The target was an oxidoreductase FAD/NAD(P)-binding domain-containing protein from Pentapetalae.

Target sequence: MKKHIGMIAGGTGITPMLQIIEAILKNPDDSTQVSLIYANVSPDDILLKQKLDVLAASHPNLKIFYTVDNPSKNWMGGTGYISKDMVVKGLPGPSDDSLILVCGPPGMMKHISGDKAKDRSQGELTGLLKELGFTEEMVYKF

Starting nanobody (VHH), numbered sequentially along the chain: QVQLVESGGGLVQVGGSLRLSCVVSGSDGWLLPQGWYRQAPGKRREMVADIFADIIKQYAGSVKGRFTISRDNAKKTSYLQMNNVKPEDTGVYYCRLLRGRLYWGQGTQVTVSS

This is the structural model for those sequences.
């Protein structure tokens, strides 16, 4: 299966993403492409950054883009909330061969995809991903 | 072509246990969201449990702590272990796979009796 997994994580939402990344990278026969946008308040808040950077450097099928609200002087990543431009440039577009995974704080979830429903089902797709043409079948919320 | 086949439904006493199986054919299923939904008489189909990559599991509040979802990649099979069942667990249980669209199994009936 030729797949491209896009990931949008905020804060501790990186935890399920890393589990999936490592599972994919552990299997050398898996050519799944993985693209991650990881949002945090500041560079010092980025959990697991050194590990993530090592994984991306050693695996060409993993790409990572960091964005922070409050950059440091030497910060080279993105700045601010995850924008449509960041998603268009950093993640796969709407397609049957791609899936977008989303996990993060409630504010990010509302902005990006909408929250899960009260019964913990996926709920309605809203927000930035809907505006970019993704459908509910292309997005999975944690 | 993708096909999902549920099995393991039947009659179970309140407080008892039942294990449902869903075999996926025509697709890998490995990096695809897979889950179990149910439809009780007179109600809408509702989520019961989801699993992704054998690792990430999510449950409806009404079944958390009682039901367990799991997956065997080699057999391309997901399982729903139903423990301490209650009358409200009665319904048709459907296996679901998300692969560019939604695929559903035919459903398997679970009836909880006193």
């Amino acid at each position: 299966m030729k797949k491209h997994i896009g990931m949008i994580a905020g804060g501790t939402g990186i935890t399920p993403m890393l589990q999936i990344i490592e599972a994919i990278l552990k299997n050398p026969d898996d050519s799944t492409q993985v693209s991650l946008i990881y949002a945090n308040v500041s560079p010092d808040d980025i959990l697991l950054k050194q590990k993530l950077d090592v994984l991306a450097a050693s695996h060409p099928n993993l790409k990572i883009f960091y964005t922070v609200d409050n950059p440091s002087k030497n910060w080279m990543g993105g700045t601010g909330y995850i924008s449509k431009d960041m998603v268009v440039k950093g993640l796969p577009g709407p397609s049957d061969d791609s899936l977008i995974l989303v996990c993060g704080p409630p504010g990010m979830m509302k902005h990006i995809s909408g929250d899960k429903a009260k019964d913990r089902s996926q709920g309605e797709l809203t927000g930035l991903l809907k505006e970019l043409g993704f459908t509910e079948e292309m997005v999975y919320k944690f | 072509q993708v096909q999902l086949v549920e099995s393991g439904g039947g009659l179970v006493q309140v407080g008892g246990s039942l294990r449902l199986s869903c075999v996926v054919s025509g697709s890998d299923g490995w990096l695809l969201p897979q889950g179990w939904y149910r439809q009780a008489p007179g109600k809408r189909r509702e989520m019961v449990a989801d699993i992704f990559a054998d690792i990430i599991k999510q449950y409806a509040g009404s079944v958390k702590g009682r039901f367990t979802i799991s997956r065997d990649n080699a057999k391309k099979t997901s399982y729903l272990q139903m423990n301490n069942v209650k009358p409200e667990d009665t319904g048709v249980y459907y296996c679901r796979l998300l692969r560019g669209r939604l695929y559903w199994g035919q459903g398997t009936q679970v009836t909880v009796s006193s």

All structures and binding outcomes here were predicted by computer rather than measured in the lab.

The p.Gln58Trp variant was predicted to bind more weakly than the starting nanobody, which remained the reference. Gln58, in the binder's CDR2, had hydrogen-bonded to target Lys116, Tyr140 and the Lys141 backbone while resting against Phe142. With tryptophan, no reliable binding arrangement emerged. A bulky ring probably fitted poorly among these polar partners.

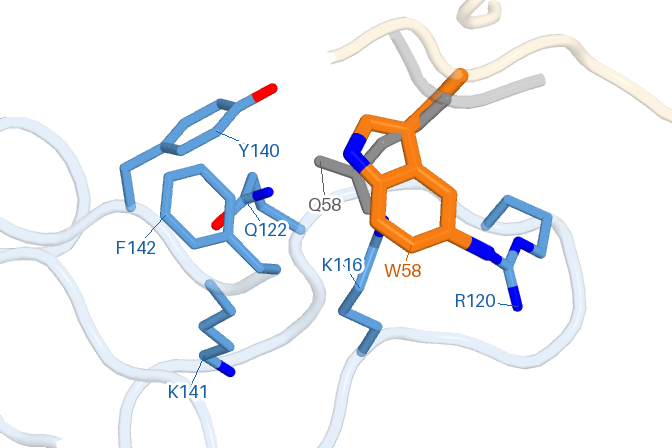
p.Gln58Trp near target Lys116, Tyr140, Lys141 and Phe142, with the old side chain gray, the new one orange and target residues blue. Throughout, dashed lines are the polar contacts of just the one model drawn; only those that persist from model to model count as bonds in the text.

Judged against the reference, the predicted hold of p.Leu102Lys was firmer, and it became the new reference. In CDR3, leucine had only grazed target Glu137, whereas lysine packed against it, taking over from binder Leu98. Binder Ile55 also gained contact with target Ile20. No salt bridge appeared, so the benefit may have come as much from removing leucine as from adding a charge.

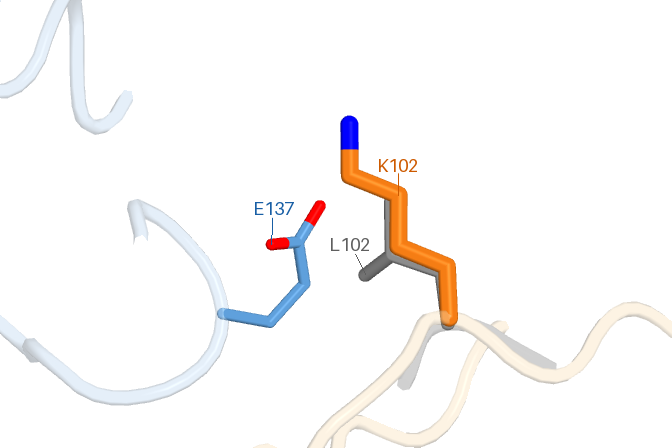
p.Leu102Lys beside target Glu137.

Calculations indicated that p.Leu31Ser strongly disfavored complex formation, and it was dropped. Leu31, in CDR1, had packed against target Ile24 and Thr32. Serine instead hydrogen-bonded to target Asp30, and the binder shifted, losing the contacts of its Trp30, Pro33 and Met47 with target Ala23, Tyr140 and Arg120, respectively. New hydrogen bonds apparently could not replace a nonpolar anchor.

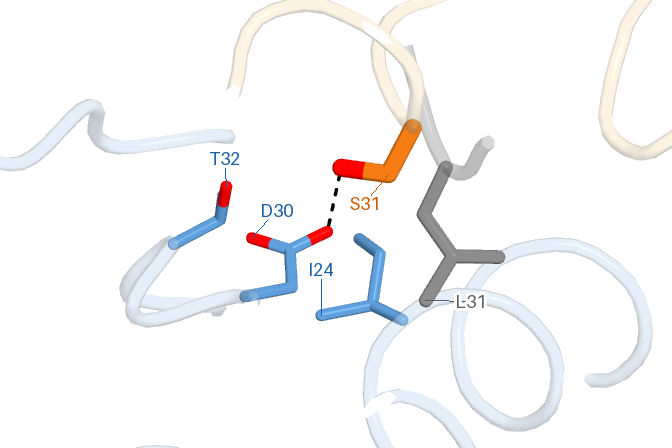
p.Leu31Ser with target Ile24, Asp30 and Thr32, the old binder laid onto the new pose.

The p.Asp50Glu/p.Gly100His variant came out as a looser predicted binder than the reference and was not kept. In CDR2, the longer Glu50 hydrogen-bonded to target Tyr140, which aspartate had scarcely reached. In CDR3, His100, like glycine, stayed at the fringe of target Glu137. Despite some added packing, binder Gln58 lost its bond to the target Lys141 backbone, and binder Ile55 left target Ile20. Neither substitution could be blamed individually.

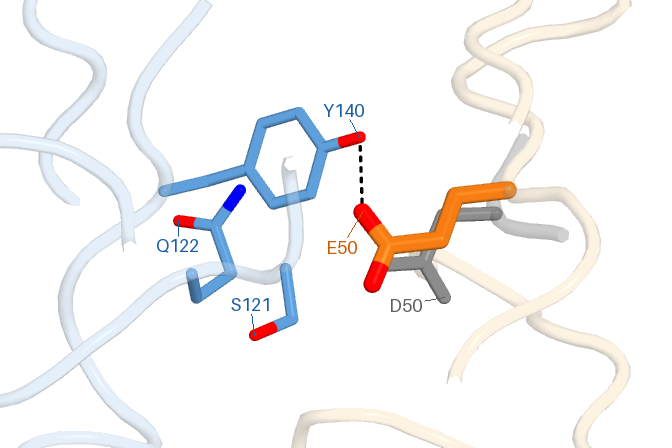
p.Asp50Glu with target Ser121, Gln122 and Tyr140.

For p.Gln58Glu/p.Lys102Ala, predicted binding was on par with the reference, which stayed in place. Glu58 exchanged glutamine's hydrogen bonds for salt bridges with target Lys116 and Arg120, a natural pairing for an acidic side chain. Ala102 largely gave up target Glu137, which binder Leu98 picked up again. The pair alone could not show whether each substitution was neutral or the two cancelled out.

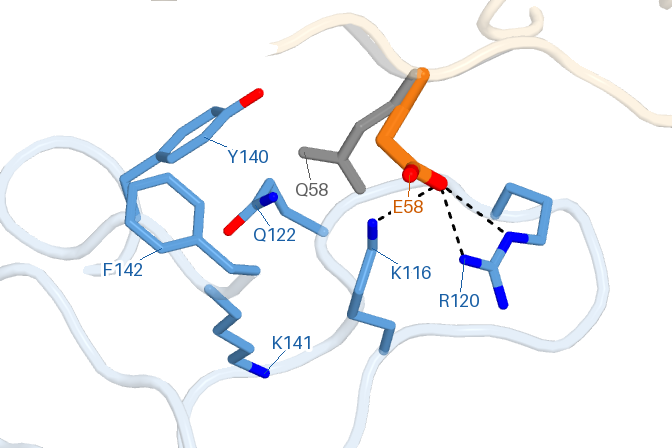
p.Gln58Glu with target Lys116, Arg120, Tyr140 and Lys141.

On its own, p.Lys102Ala left the predicted hold neither firmer nor looser, and the reference kept lysine. Alanine only brushed target Glu137, and binder Leu98 again took over that contact. Lysine's charge and reach therefore seemed dispensable. By extension, glutamate at binder position 58 had probably been a roughly even trade.

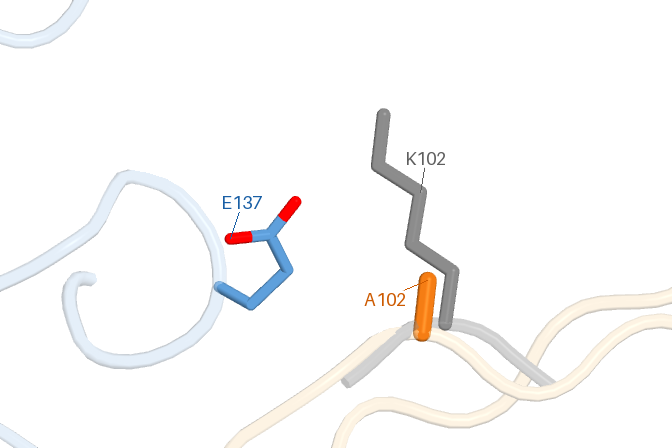
p.Lys102Ala beside target Glu137.

The calculations indicated that p.Arg99Thr disfavored complex formation, so it was set aside. Arg99, in CDR3, had made only glancing contact with target Asp96. Threonine packed against target Leu99, Glu137 and Tyr140, and its backbone hydrogen-bonded to that of Glu137. However, binder Leu31 lost target Thr32, binder Pro33 lost target Leu99, and binder Gln58 lost the target Lys141 backbone. The local gains seemed to come at the expense of established contacts.

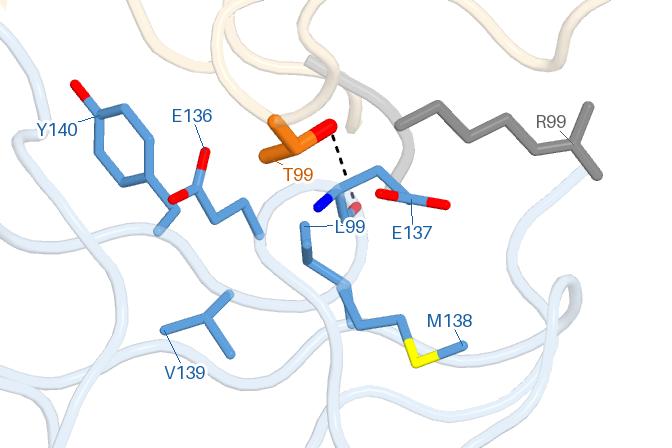
p.Arg99Thr with target Leu99, Glu137 and Tyr140, the old binder laid onto the new pose.

The p.Leu31Phe variant was predicted to bind far more loosely than the reference and was discarded. The ring kept target Ile24 but contacted Ala23 in place of Thr32. Binder Trp30, Phe52 and Ile55 lost target Ala23, Leu99 and Ile20, respectively. With both serine and phenylalanine faring badly, this site appeared to need leucine's size and shape as well as its hydrophobicity.

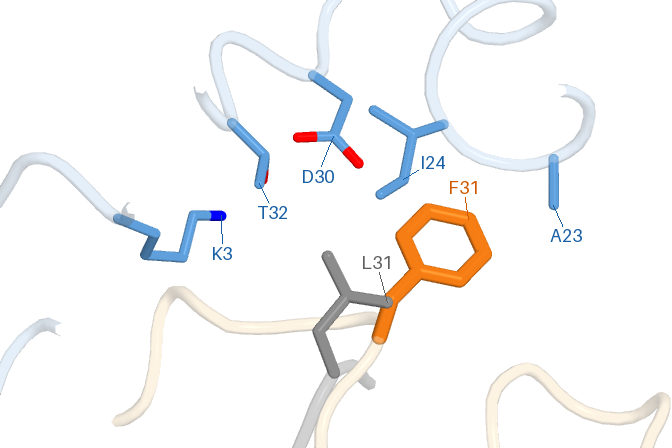
p.Leu31Phe with target Ala23, Ile24 and Thr32.

Modelled binding of p.Gly29Phe was stronger than that of the reference, and the substitution was carried forward alongside Lys102. Neither residue at this CDR1 position touched the target consistently. Elsewhere, binder Leu31 gained target Lys3, and binder Leu98 regained target Glu137. Replacing a flexible glycine may have restrained the loop in a useful shape, but direct contacts did not explain the gain.

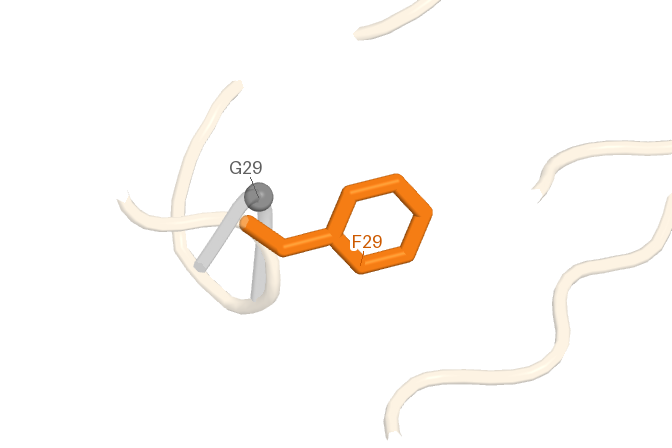
p.Gly29Phe, with no target residue close enough to be drawn.

Compared with that reference, p.Arg101Lys/p.Lys102Ala had a firmer predicted hold and replaced it, with Phe29 retained. Binder position 101, in CDR3, only skimmed target Glu137 before and after, and Ala102 withdrew from it. The new packing lay in CDR2, where Ile56 met target Ile20 and Gln58 met target Phe142. The earlier neutrality of Ala102 pointed toward Lys101, but that test had lacked Phe29, and Lys101 was never tried alone.

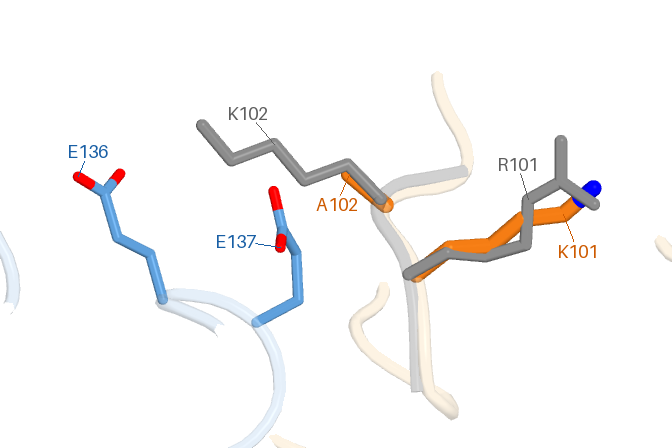
p.Arg101Lys/p.Lys102Ala near target Glu136 and Glu137.

According to the calculations, p.Leu32Phe/p.Phe52Ile disfavored complex formation, and the reference stood. In CDR1, Phe32 packed against target Lys3 and Leu99, where leucine had only grazed Lys3. In CDR2, Phe52 had spanned target Ile20, Leu99, Leu101 and Tyr140; the smaller isoleucine kept only Tyr140 and added Phe142. Binder Asp28 gained a salt bridge to target Lys3, but binder Leu31, Ile55 and Ile56 each lost a partner. Thinner coverage of the hydrophobic patch was plausibly costly, though either substitution could have been responsible.

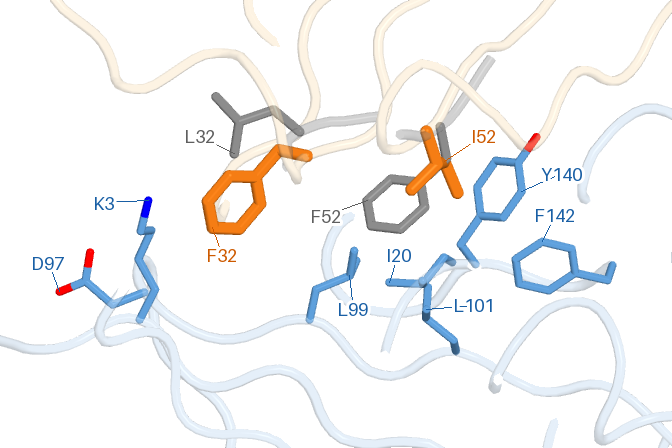
p.Leu32Phe/p.Phe52Ile with target Lys3, Ile20, Leu99, Leu101, Tyr140 and Phe142.

The p.Ile56Val variant emerged as a looser predicted binder and was not adopted. Ile56, in CDR2, had bridged target Ile20, Tyr140 and Phe142, while valine, one carbon smaller, reached only Phe142. Binder Asp50 also lost the hydrogen bond it had by then formed with target Tyr140, and binder Gln58 came away from Phe142. Isoleucine's extra reach seemed to hold this cluster together.

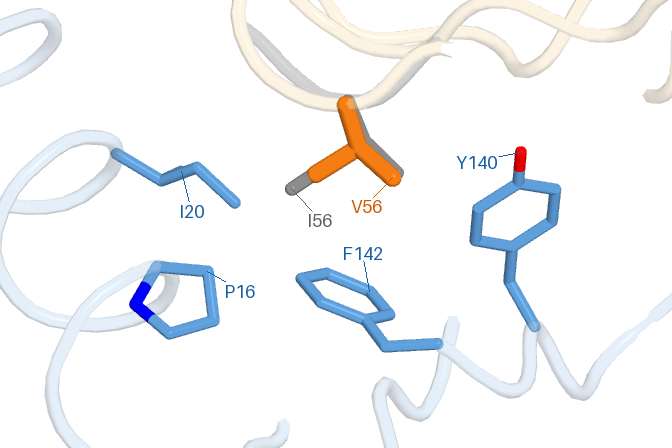
p.Ile56Val with target Ile20, Tyr140 and Phe142.

Predicted binding of p.Phe52Ile/p.Arg99Thr was weaker than that of the reference, and neither substitution was kept. Ile52 contacted target Ile20, Tyr140 and Phe142 but missed Leu99 and Leu101, and Thr99 hydrogen-bonded to the target Asp96 backbone. The binder shifted, its Leu31 losing target Lys3 and Thr32 and its Met47 losing target Arg120. Because Thr99 had already been unfavorable, the pair did not isolate any cost of Ile52.

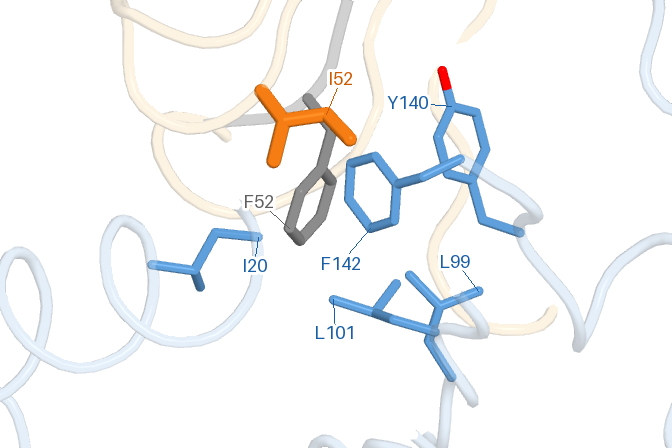
p.Phe52Ile with target Ile20, Leu99, Leu101, Tyr140 and Phe142.

Tried alone on this reference, p.Arg99Thr again gave a looser predicted hold and was dropped. Threonine now only brushed target Lys3 and the stretch from Asp96 to Leu99. Binder Leu31 lost target Lys3 and Thr32, and binder Phe52 lost target Leu99. Every Thr99 variant had separated binder Leu31 from target Thr32, suggesting that arginine helped position the binder despite making little contact itself.

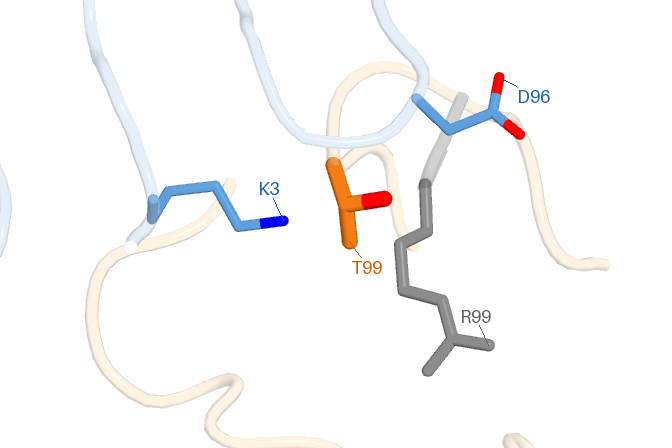
p.Arg99Thr with target Lys3 and Asp96.

Calculations showed p.Leu32Phe alone strongly disfavoring complex formation, leaving the reference unchanged. The ring packed against target Lys3, and binder Arg99 gained a salt bridge to target Asp97. However, binder Ile56 exchanged target Tyr140 for Pro16, and binder Gln58 lost target Phe142. Extra bulk in CDR1 may have unsettled CDR2. This substitution could thus have accounted for the loss in its earlier pairing with Ile52.

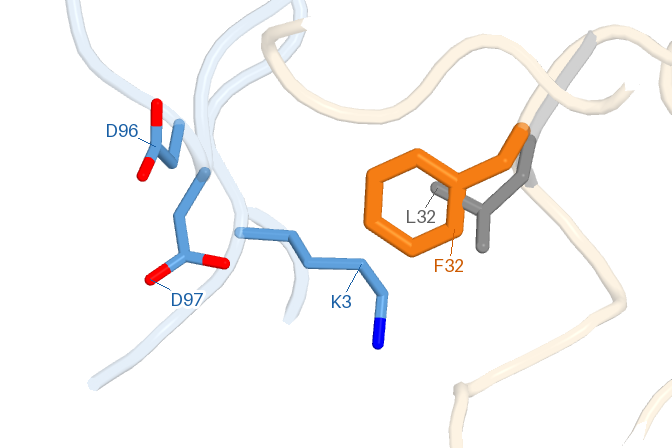
p.Leu32Phe with target Lys3, Asp96 and Asp97.

The p.Ile55Leu variant was expected to be a far looser binder than the reference and was not retained. Both isomers packed against target Gln19 and Ile20, but neighboring binder Ile56 again traded target Tyr140 for Pro16. Isoleucine's branch near the backbone may have helped shape CDR2, although the contacts did not explain so large a drop.

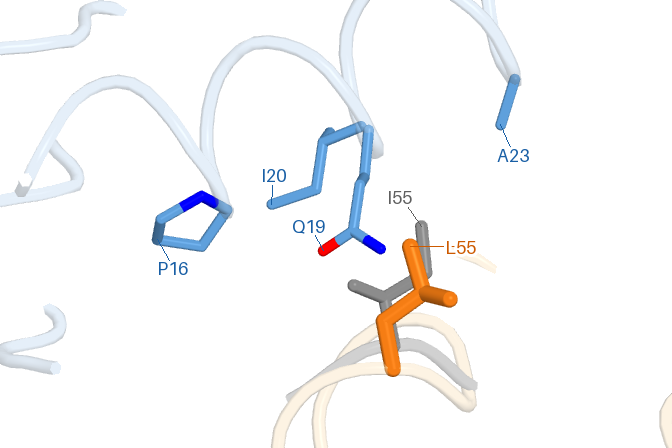
p.Ile55Leu with target Pro16, Gln19, Ile20 and Ala23.

The best design overall was p.Gly29Phe/p.Arg101Lys/p.Leu102Ala relative to the start, with a confidently modelled interface and far better predicted binding.

Final sequence: QVQLVESGGGLVQVGGSLRLSCVVSGSDFWLLPQGWYRQAPGKRREMVADIFADIIKQYAGSVKGRFTISRDNAKKTSYLQMNNVKPEDTGVYYCRLLRGKAYWGQGTQVTVSS

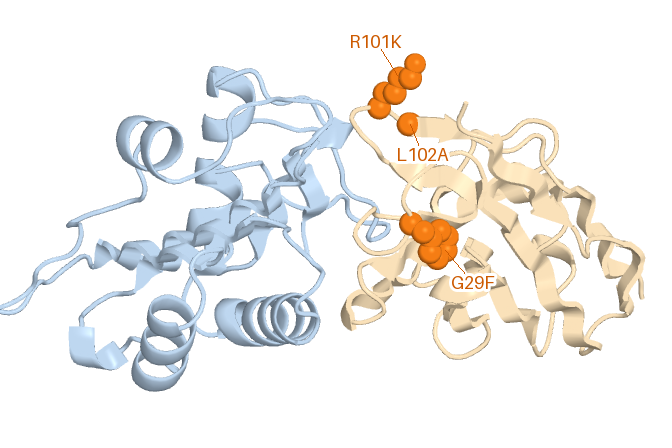
The whole final complex, with the target pale blue, the binder pale orange and the side chains that differ from the start as orange spheres.

The predictions favored closely fitted nonpolar side chains over the target's hydrophobic surface. Binder Leu31 sat against target Lys3, Ile24 and Thr32, Ile55 against target Gln19 and Ile20, and Ile56 against target Ile20, Tyr140 and Phe142. Every replacement at these positions lowered predicted binding, even conservative ones. Binder Phe52 covered target Ile20, Leu99, Leu101 and Tyr140, though the need for its ring was never tested alone. Binder Pro33, Met47 and Leu98, never varied, added packing against target Leu99 and Tyr140, Arg120 and Ser121, and Glu137, respectively.

Beside target Lys116 and Tyr140, the predictions favored a polar residue at binder position 58, either glutamine or apparently glutamate, with binder Asp50 also bonding to Tyr140. The gains came at the margins, from designs with phenylalanine at binder position 29, lysine at 101, and alanine or lysine at 102. The predictions argued against aromatic bulk at binder positions 31, 32 and 58, serine at 31, threonine in place of Arg99, and new contacts made at the expense of the existing CDR1 and CDR2 packing.